Edits to a minibinder against Smc

The target is chromosome partition protein Smc from Chlamydiota.

Target sequence: MKAFFKKLEKVWVVILNSSLIFFSSYFIYHSEKFQEKISPKKFWERKINTLSTELKKDDIRIKSLKLDLEKEISLATYNEEMAEIKAQREDLDANDIYNEMENEHIQKLSRIKDEIDEISKDEEKVKNNLEKALCHINLLK

Starting binder sequence: MRRFFLKLLKESKKNGGKKEDNETIVLLIKAVVKFYGPKRAMEYFDLYMKIIGDDPDLSEELLSIINQ

Folding the sequences together gives this model.
């Protein structure tokens, strides 16, 4: 039956992909360990440069997102104020429009905040790895 | 906006007052002061003090922003 062979093929694909991932990870791990043994100072200097570049990239991205966050907060607050004004003047059509625009900006700022939190977690990992690499190179002096 | 602010405060308390959460709280209070004035900003500050209220430096900064 086609359904049974499709399930069997799907299982085979999962097994092959998992094996490929495991083999690639194993090869990468051992290649890095070999490079560390041959030239420990050069290896850790290269790792420090890579981690420093990644940290700078994360920092730039977070600064850009903070500017976007400030903008979206201001836009949401402005539209909320306009909605209150239109409600007081009983302009219900305009009130609906401003409430909808406020909600759109609240959704955007929520997504921006989530992205900042995600990148901040990555940045913490990168900082810890960079501190570890700096300790390694100091021991090689 | 209030609903988003309450969510932010609850997440910040759960996460132990992360720097990014504190900065977002500051930005939001600044925006409320700018568009609504200090009276409504004090309402948001009261929500902060009720839910978190455990950081004297942040509390002083927020009050400074509200009072200009």
């Amino acid at each position: 039956m086609k359904a049974f062979f499709k399930k069997l093929e799907k299982v085979w694909v999962v097994i092959l992909n998992s094996s490929l991932i495991f083999f690639s990870s194993y090869f990468i791990y051992h290649s890095e360990k070999f490079q560390e043994k041959i030239s420990p100072k050069k290896f850790w200097e290269r790792k420090i440069n890579t981690l420093s570049t990644e940290l700078k990239k994360d920092d730039i991205r977070i600064k850009s997102l903070k500017l976007d966050l400030e903008k979206e907060i201001s836009l949401a607050t402005y539209n909320e104020e306009m909605a209150e004004i239109k409600a007081q003047r009983e302009d219900l059509d305009a009130n609906d429009i401003y409430n909808e625009m406020e909600n759109e900006h609240i959704q955007k700022l929520s997504r921006i905040k989530d992205e900042i939190d995600e990148i901040s977690k990555d940045e913490e990992k990168v900082k810890n790895n960079l501190e570890k690499a700096l300790c390694h190179i100091n021991l090689l002096k | 906006m209030r609903r988003f602010f309450l969510k932010l405060l609850k997440e910040s308390k759960k996460n132990g007052g992360k720097k990014e959460d504190n900065e977002t709280i500051v930005l939001l209070i600044k925006a409320v002061v700018k568009f609504y004035g200090p009276k409504r900003a004090m309402e948001y500050f009261d929500l902060y003090m009720k839910i978190i209220g455990d950081d004297p430096d942040l509390s002083e900064e927020l009050l400074s922003i509200i009072n200009q």

All structures and binding outcomes here are computed predictions, not measurements.

1. In the starting binder, Phe4 of the first helix rests against target Leu109 and Ser110. Can tyrosine in place of Phe4 be regarded as beneficial for binding? Prediction: Yes, highly beneficial. Tyrosine keeps these contacts and reaches target Ile106, while binder Leu27 gains target Leu69 and Ile73. The slightly longer aromatic side chain may seat the binder better. This becomes the working design, on which edits are made until another surpasses it.

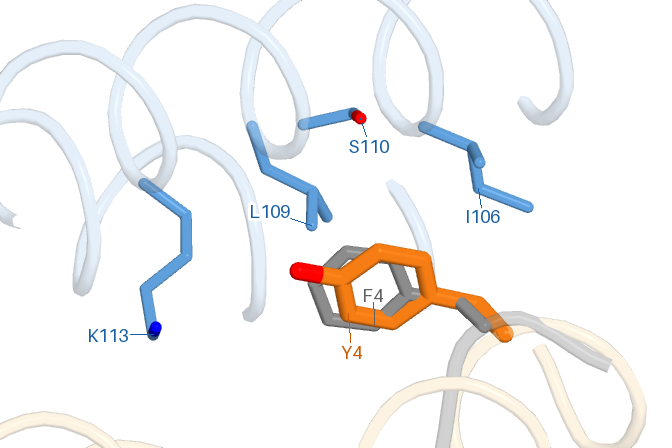
Tyrosine (orange) in place of Phe4 (gray), with target Ile106, Leu109, Ser110 and Lys113 (blue). Throughout, dashed lines are the polar contacts of just the one model drawn; the description keeps to bonds found in a majority of the models.

2. Binder Ala31, in the second helix, touches target Thr77. Does the design with methionine in place of Ala31 outperform the working design? Prediction: No, it underperforms. Methionine adds contacts with target Ile73 and Ser74, but its bulk probably crowds a spot where the helices sit close together.

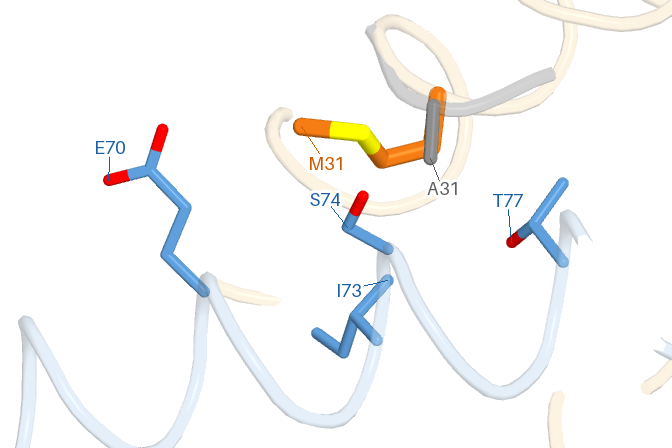
Methionine in place of Ala31, with target Ile73, Ser74 and Thr77.

3. Binder Leu27, in the second helix, lies against target Leu69, Glu70 and Ile73. With asparagine in place of Leu27, is binding expected to drop? Prediction: Yes, sharply. Asparagine only grazes Ile73. A polar amide is probably a poor cover for this largely hydrophobic patch.

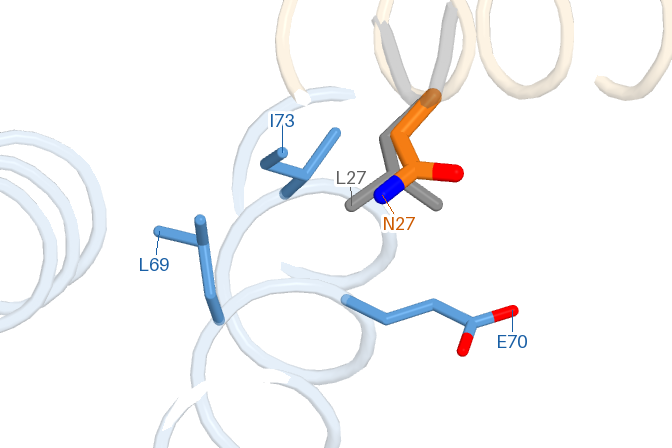
Asparagine in place of Leu27, with target Leu69, Glu70 and Ile73.

4. Met1, in the binder's opening loop, touches target Ala76 and hydrogen-bonds through its backbone to target Glu102. Binder Val32, in the second helix, just brushes target Thr77. Is a design with tryptophan in place of Met1 and glutamine in place of Val32 a downgrade? Prediction: Yes, a large one. Tryptophan spreads over target Ile73, Ala76, Thr77, Glu80, Ile106 and Leu109 and hydrogen-bonds to Thr77, but the Glu102 bond is lost. Glutamine makes little contact. Either the ring's bulk or the new polarity at position 32 could be responsible.

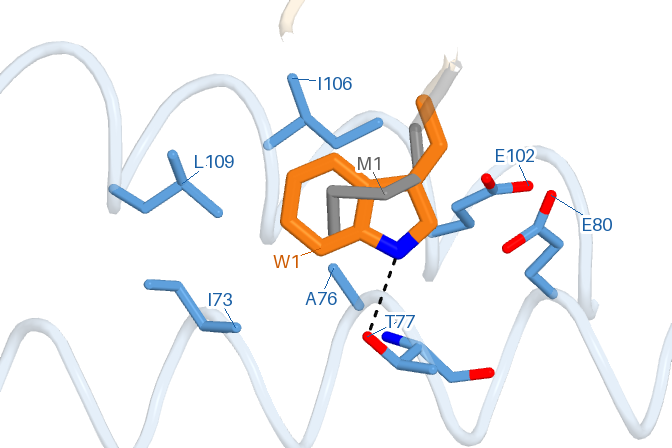
Tryptophan in place of Met1, with target Ala76, Thr77, Glu102 and neighbors.

5. Binder Ala31 offers target Thr77 just a methyl group. Does binding survive intact with leucine in place of Ala31? Prediction: No, it weakens greatly. Leucine meets target Ile73 instead of Thr77, and binder Leu27 loses target Leu69. Together with the methionine result, this suggests that position 31 has little spare room.

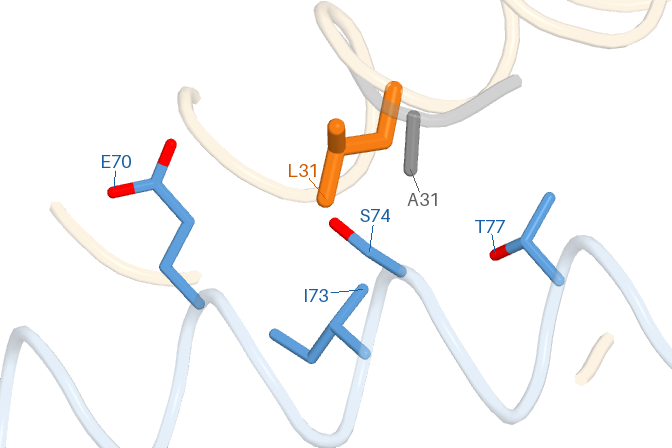
Leucine in place of Ala31, with target Ile73, Ser74 and Thr77.

6. Binder Phe35, late in the second helix, covers target Ser74, Thr77 and Tyr78. Can glutamate in place of Phe35 be regarded as beneficial? Prediction: No, it is inconsequential. Glutamate still touches Thr77 and Tyr78 and sits against the like-charged target Glu81. The aromatic ring appears dispensable, though the working design retains it.

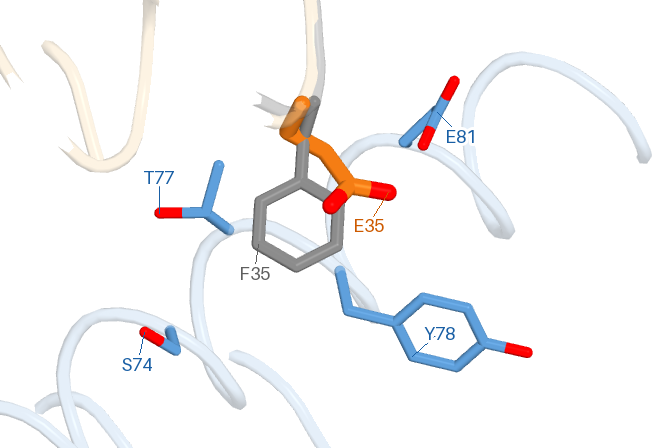
Glutamate in place of Phe35, with target Ser74, Thr77, Tyr78 and Glu81.

7. Binder Tyr4 contacts target Ile106, Leu109 and Ser110, while binder Leu28, in the second helix, contacts target Ile73. Does a design with leucine in place of Tyr4 and valine in place of Leu28 outperform the working design? Prediction: No, it falls far short. The binder cannot be placed reliably on the target, so its new contacts are unknown. Shrinking both side chains may remove important packing, but their effects cannot be separated.

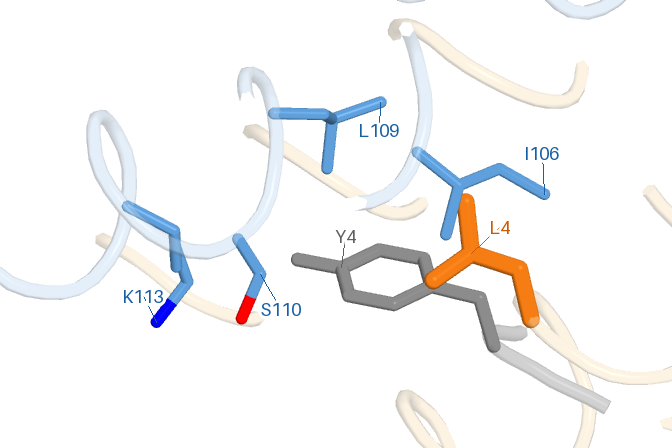
Leucine in place of Tyr4, with target Ile106, Leu109 and Ser110.

8. Binder Thr24, in the second helix, sits against target Lys113. Assuming tyrosine in place of Thr24, is binding expected to drop? Prediction: Yes, steeply. Tyrosine keeps Lys113 and adds target Leu69, but binder Tyr4 loses target Ser110 and binder Glu20 loses target Ile116. The large ring probably pushes neighboring contacts apart.

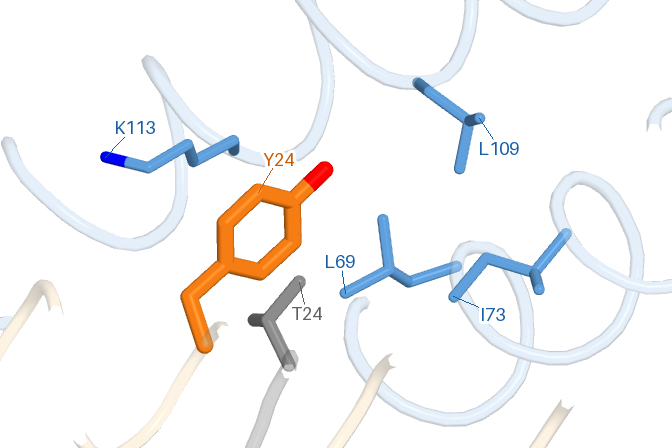
Tyrosine in place of Thr24, with target Leu69, Ile73 and Lys113.

9. Target Lys113, which binder Thr24 touches, is positively charged. Should aspartate in place of Thr24 be considered a downgrade? Prediction: Yes, a severe one. No dependable arrangement of the complex emerges, so contacts cannot explain the result. Burying a charge near target Leu69 and Ile73 may cost more than the lysine can repay.

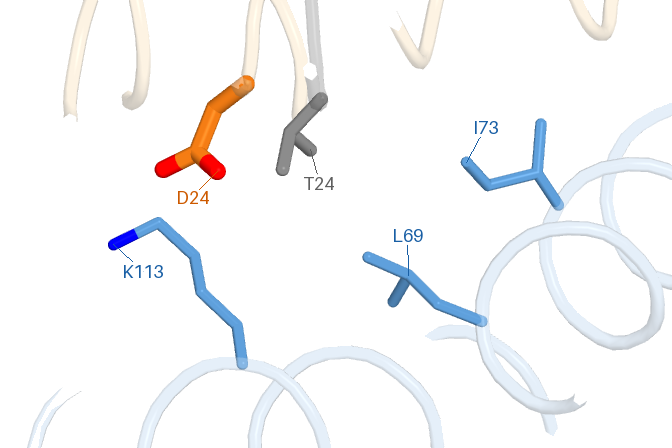
Aspartate in place of Thr24, with target Leu69, Ile73 and Lys113.

10. Binder Glu20, early in the second helix, touches target Ile116 and hydrogen-bonds to target Ser120. Does binding stay intact with lysine in place of Glu20? Prediction: No, it weakens greatly. Lysine forms a salt bridge with target Asp117 but gives up Ile116 and Ser120. Those contacts seem to be worth more than the new charge pair.

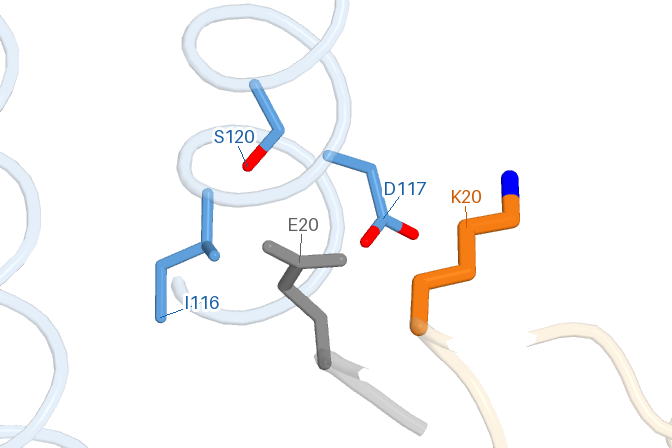
Lysine in place of Glu20, with target Ile116, Asp117 and Ser120.

11. Binder Glu23, in the second helix, forms a salt bridge with target Lys66. Can valine in place of Glu23 be regarded as beneficial? Prediction: No, it is detrimental. Valine still touches Lys66 but cannot pair with its charge, which probably accounts for the decline.

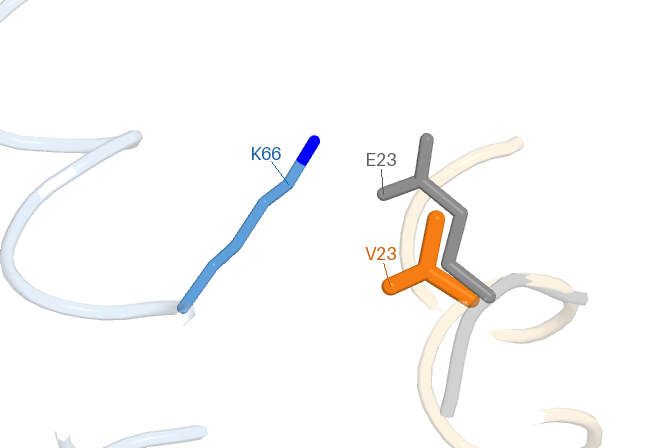
Valine in place of Glu23, with target Lys66.

12. Binder Arg40, in the third helix, makes a salt bridge to target Glu84. Does the design with methionine in place of Arg40 outperform the working design? Prediction: No, they perform alike. Methionine has no lasting contact with the target. The lost bridge apparently adds little, as is common for charge pairs exposed to water.

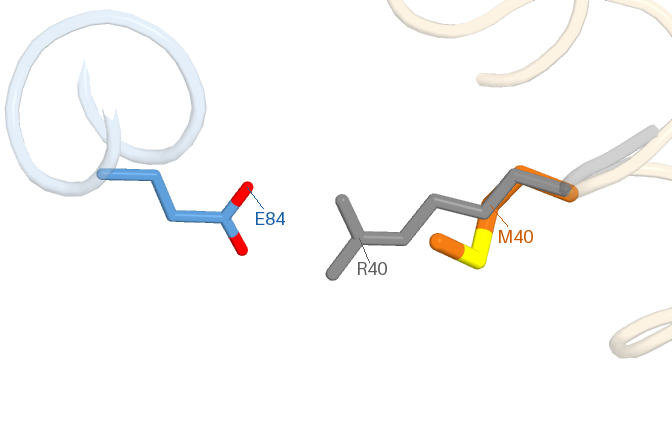
Methionine in place of Arg40, with target Glu84.

13. The ring of binder Phe35 spans target Ser74, Thr77 and Tyr78. With serine in place of Phe35, is binding expected to drop? Prediction: No, it stays level. Serine trades the ring's packing for a hydrogen bond to Thr77, and binder Ala31 and Tyr36 lose touch with that threonine. As with glutamate, the position seems tolerant of very different chemistry.

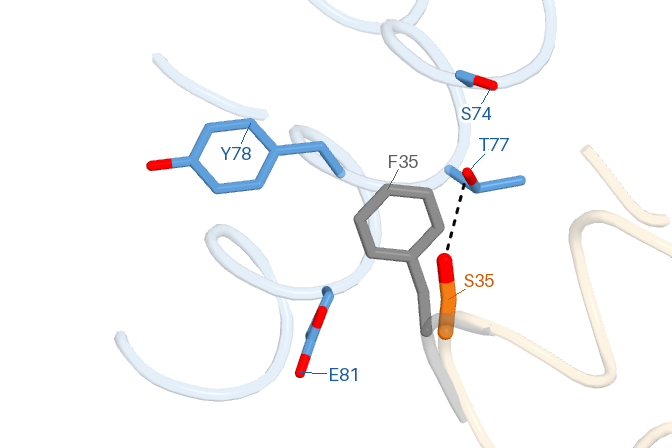
Serine in place of Phe35, with target Ser74, Thr77 and Tyr78.

14. Binder Leu28 leans on target Ile73. Should isoleucine in place of Leu28 be considered a downgrade? Prediction: No, an upgrade. Isoleucine keeps the same partner, while binder Met1 shifts from target Ala76 to target Ile73 and Ile106. Branching closer to the backbone may let this hydrophobic cluster fit more snugly. The working design now carries Tyr4 and Ile28.

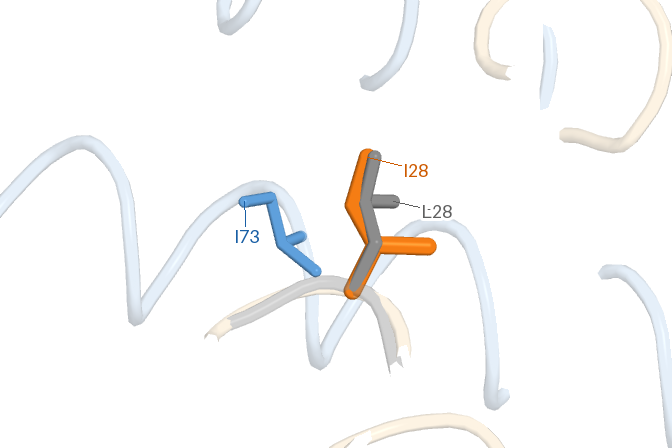
Isoleucine in place of Leu28, with target Ile73.

15. In this working design, binder Phe35 still meets target Ser74, Thr77 and Tyr78. Does binding survive glutamate in place of Phe35 here? Prediction: Yes, intact and about level. Glutamate keeps Thr77 and Tyr78 and lies near target Glu81, while binder Tyr36 gains a hydrogen bond to target Glu80. The ring again seems optional, but the edit is not carried forward.

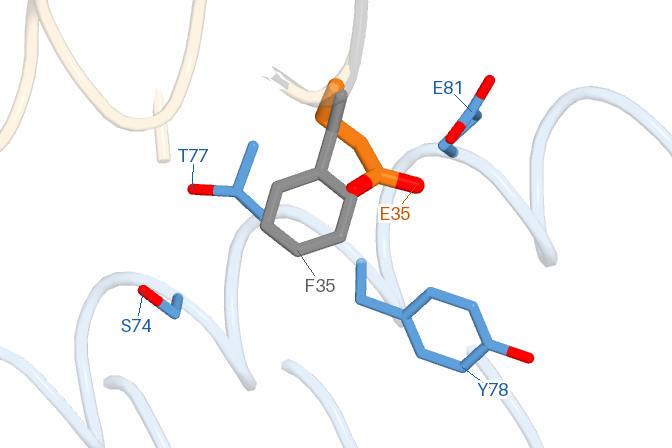
Glutamate in place of Phe35, with target Thr77, Tyr78 and Glu81.

16. Binder Met1 now nestles against target Ile73 and Ile106, its backbone bonded to target Glu102. Can tyrosine in place of Met1 be regarded as beneficial? Prediction: No, it is highly detrimental. Tyrosine keeps Ile106 and Glu102 but leaves Ile73 for target Ala76, Thr77 and Glu80, hydrogen-bonding to Thr77. A rigid ring may fit here less well than flexible methionine, which would also agree with the tryptophan design.

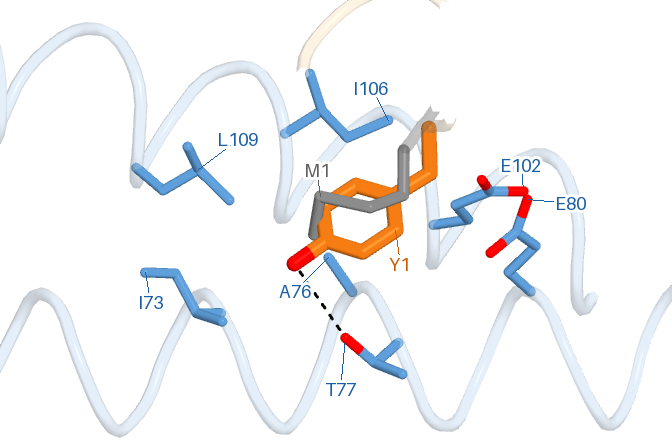
Tyrosine in place of Met1, with target Ile73, Thr77, Ile106 and neighbors.

17. Binder Glu20 contacts target Ile116 and Ser120. Binder Tyr36, late in the second helix, lies along target Thr77, Glu80, Glu81 and Glu84, hydrogen-bonding to Glu84 and the Glu81 backbone. Does a design with asparagine in place of Glu20 and lysine in place of Tyr36 outperform the working design? Prediction: Yes, it outperforms. Asparagine keeps Ile116 and the hydrogen bond to Ser120, and also bonds to target Asp117. Lysine forms salt bridges with Glu80, Glu81 and Glu84. Both plausibly suit their acidic surroundings, though neither can be credited alone. Both join the working design.

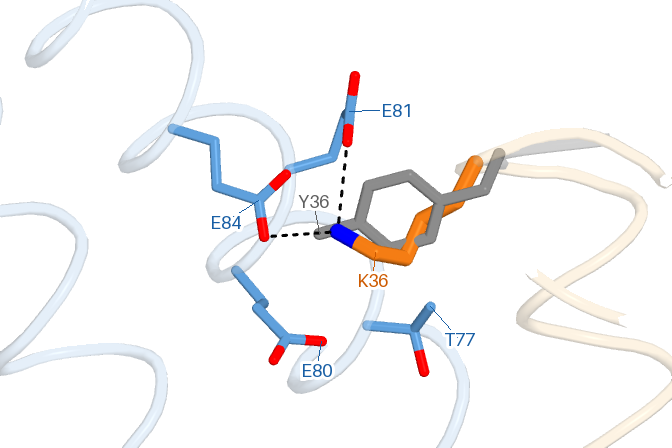
Lysine in place of Tyr36, with target Thr77, Glu80, Glu81 and Glu84.

18. Binder Arg40 now shares target Glu84 with binder Lys36. Assuming leucine in place of Arg40, is binding expected to drop? Prediction: No, it holds level. Leucine finds no stable partner on the target, and Lys36 loses its bridge to target Glu80. As with methionine, the arginine's bridge appears expendable. The working design is unchanged.

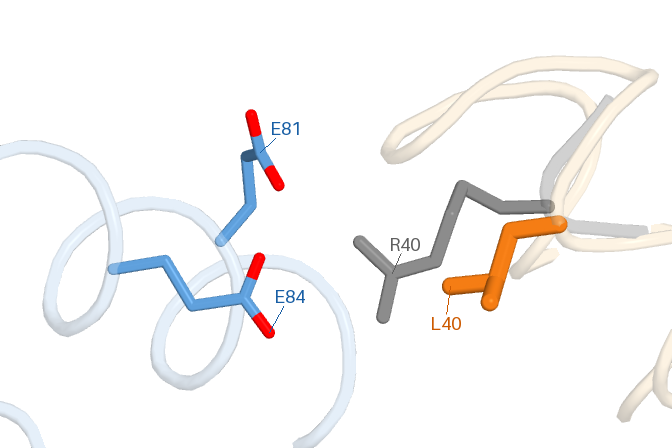
Leucine in place of Arg40, with target Glu81 and Glu84.

19. Binder Tyr44, in the third helix, scarcely reaches target Glu80. Should arginine in place of Tyr44 be considered a downgrade? Prediction: No, essentially a lateral move. Arginine forms a salt bridge with Glu80, while binder Met1 loses target Ile73 and binder Asn20 loses target Ile116. Gains and losses may cancel, or binder Lys36 may already satisfy Glu80. The edit is not kept.

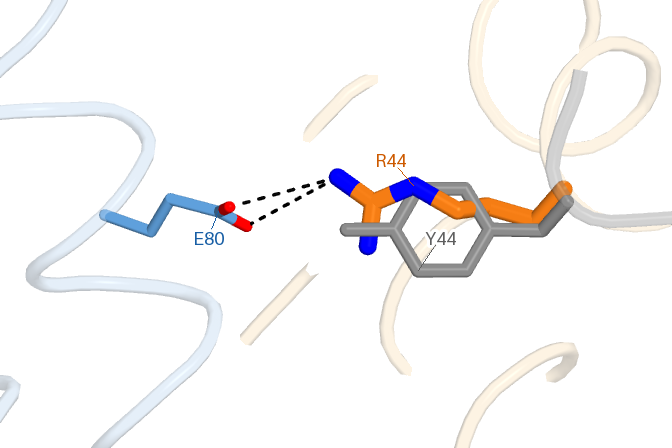
Arginine in place of Tyr44, with target Glu80.

Design 17 ranks best overall and is predicted to bind far better than the start. It carries tyrosine in place of Phe4, asparagine in place of Glu20, isoleucine in place of Leu28 and lysine in place of Tyr36.

Final binder sequence: MRRYFLKLLKESKKNGGKKNDNETIVLIIKAVVKFKGPKRAMEYFDLYMKIIGDDPDLSEELLSIINQ

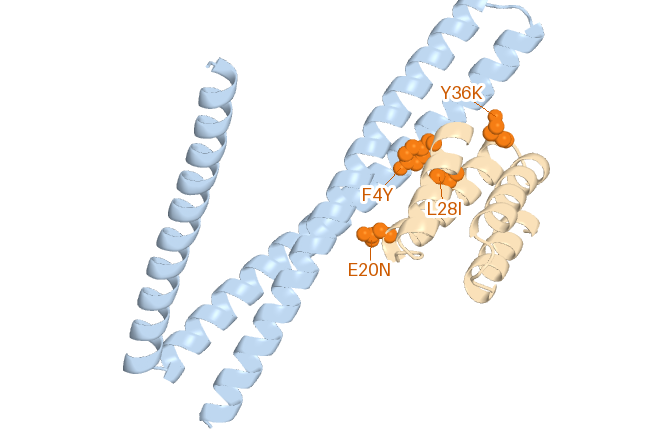
The final complex, with the target pale blue, the binder pale orange and side chains that differ from the start as orange spheres.

The predictions favor a binder that fits closely over the target's hydrophobic Leu69, Ile73, Ile106 and Leu109, using flexible methionine at binder position 1, tyrosine at 4, leucine at 27 and isoleucine at 28. Beside these, they favor small, uncharged side chains, with threonine at 24 and alanine at 31.

Around that center, they favor matched polar groups: an acid at binder position 23 for target Lys66, and a side chain at 20 that retains target Ile116 and Ser120. Asparagine there does best, although it is seen only together with lysine at 36, which faces target Glu80, Glu81 and Glu84. Binder positions 35, 40 and 44 accept the replacements tried with little predicted change.

The predictions argue against aromatic rings at binder position 1, bulk at 24 or 31, aspartate at 24, a polar amide at 27, lysine at 20, loss of the acid at 23, and shrinking 4 and 28 together. Added contacts alone are a poor guide, since several larger side chains touch more of the target yet weaken predicted binding.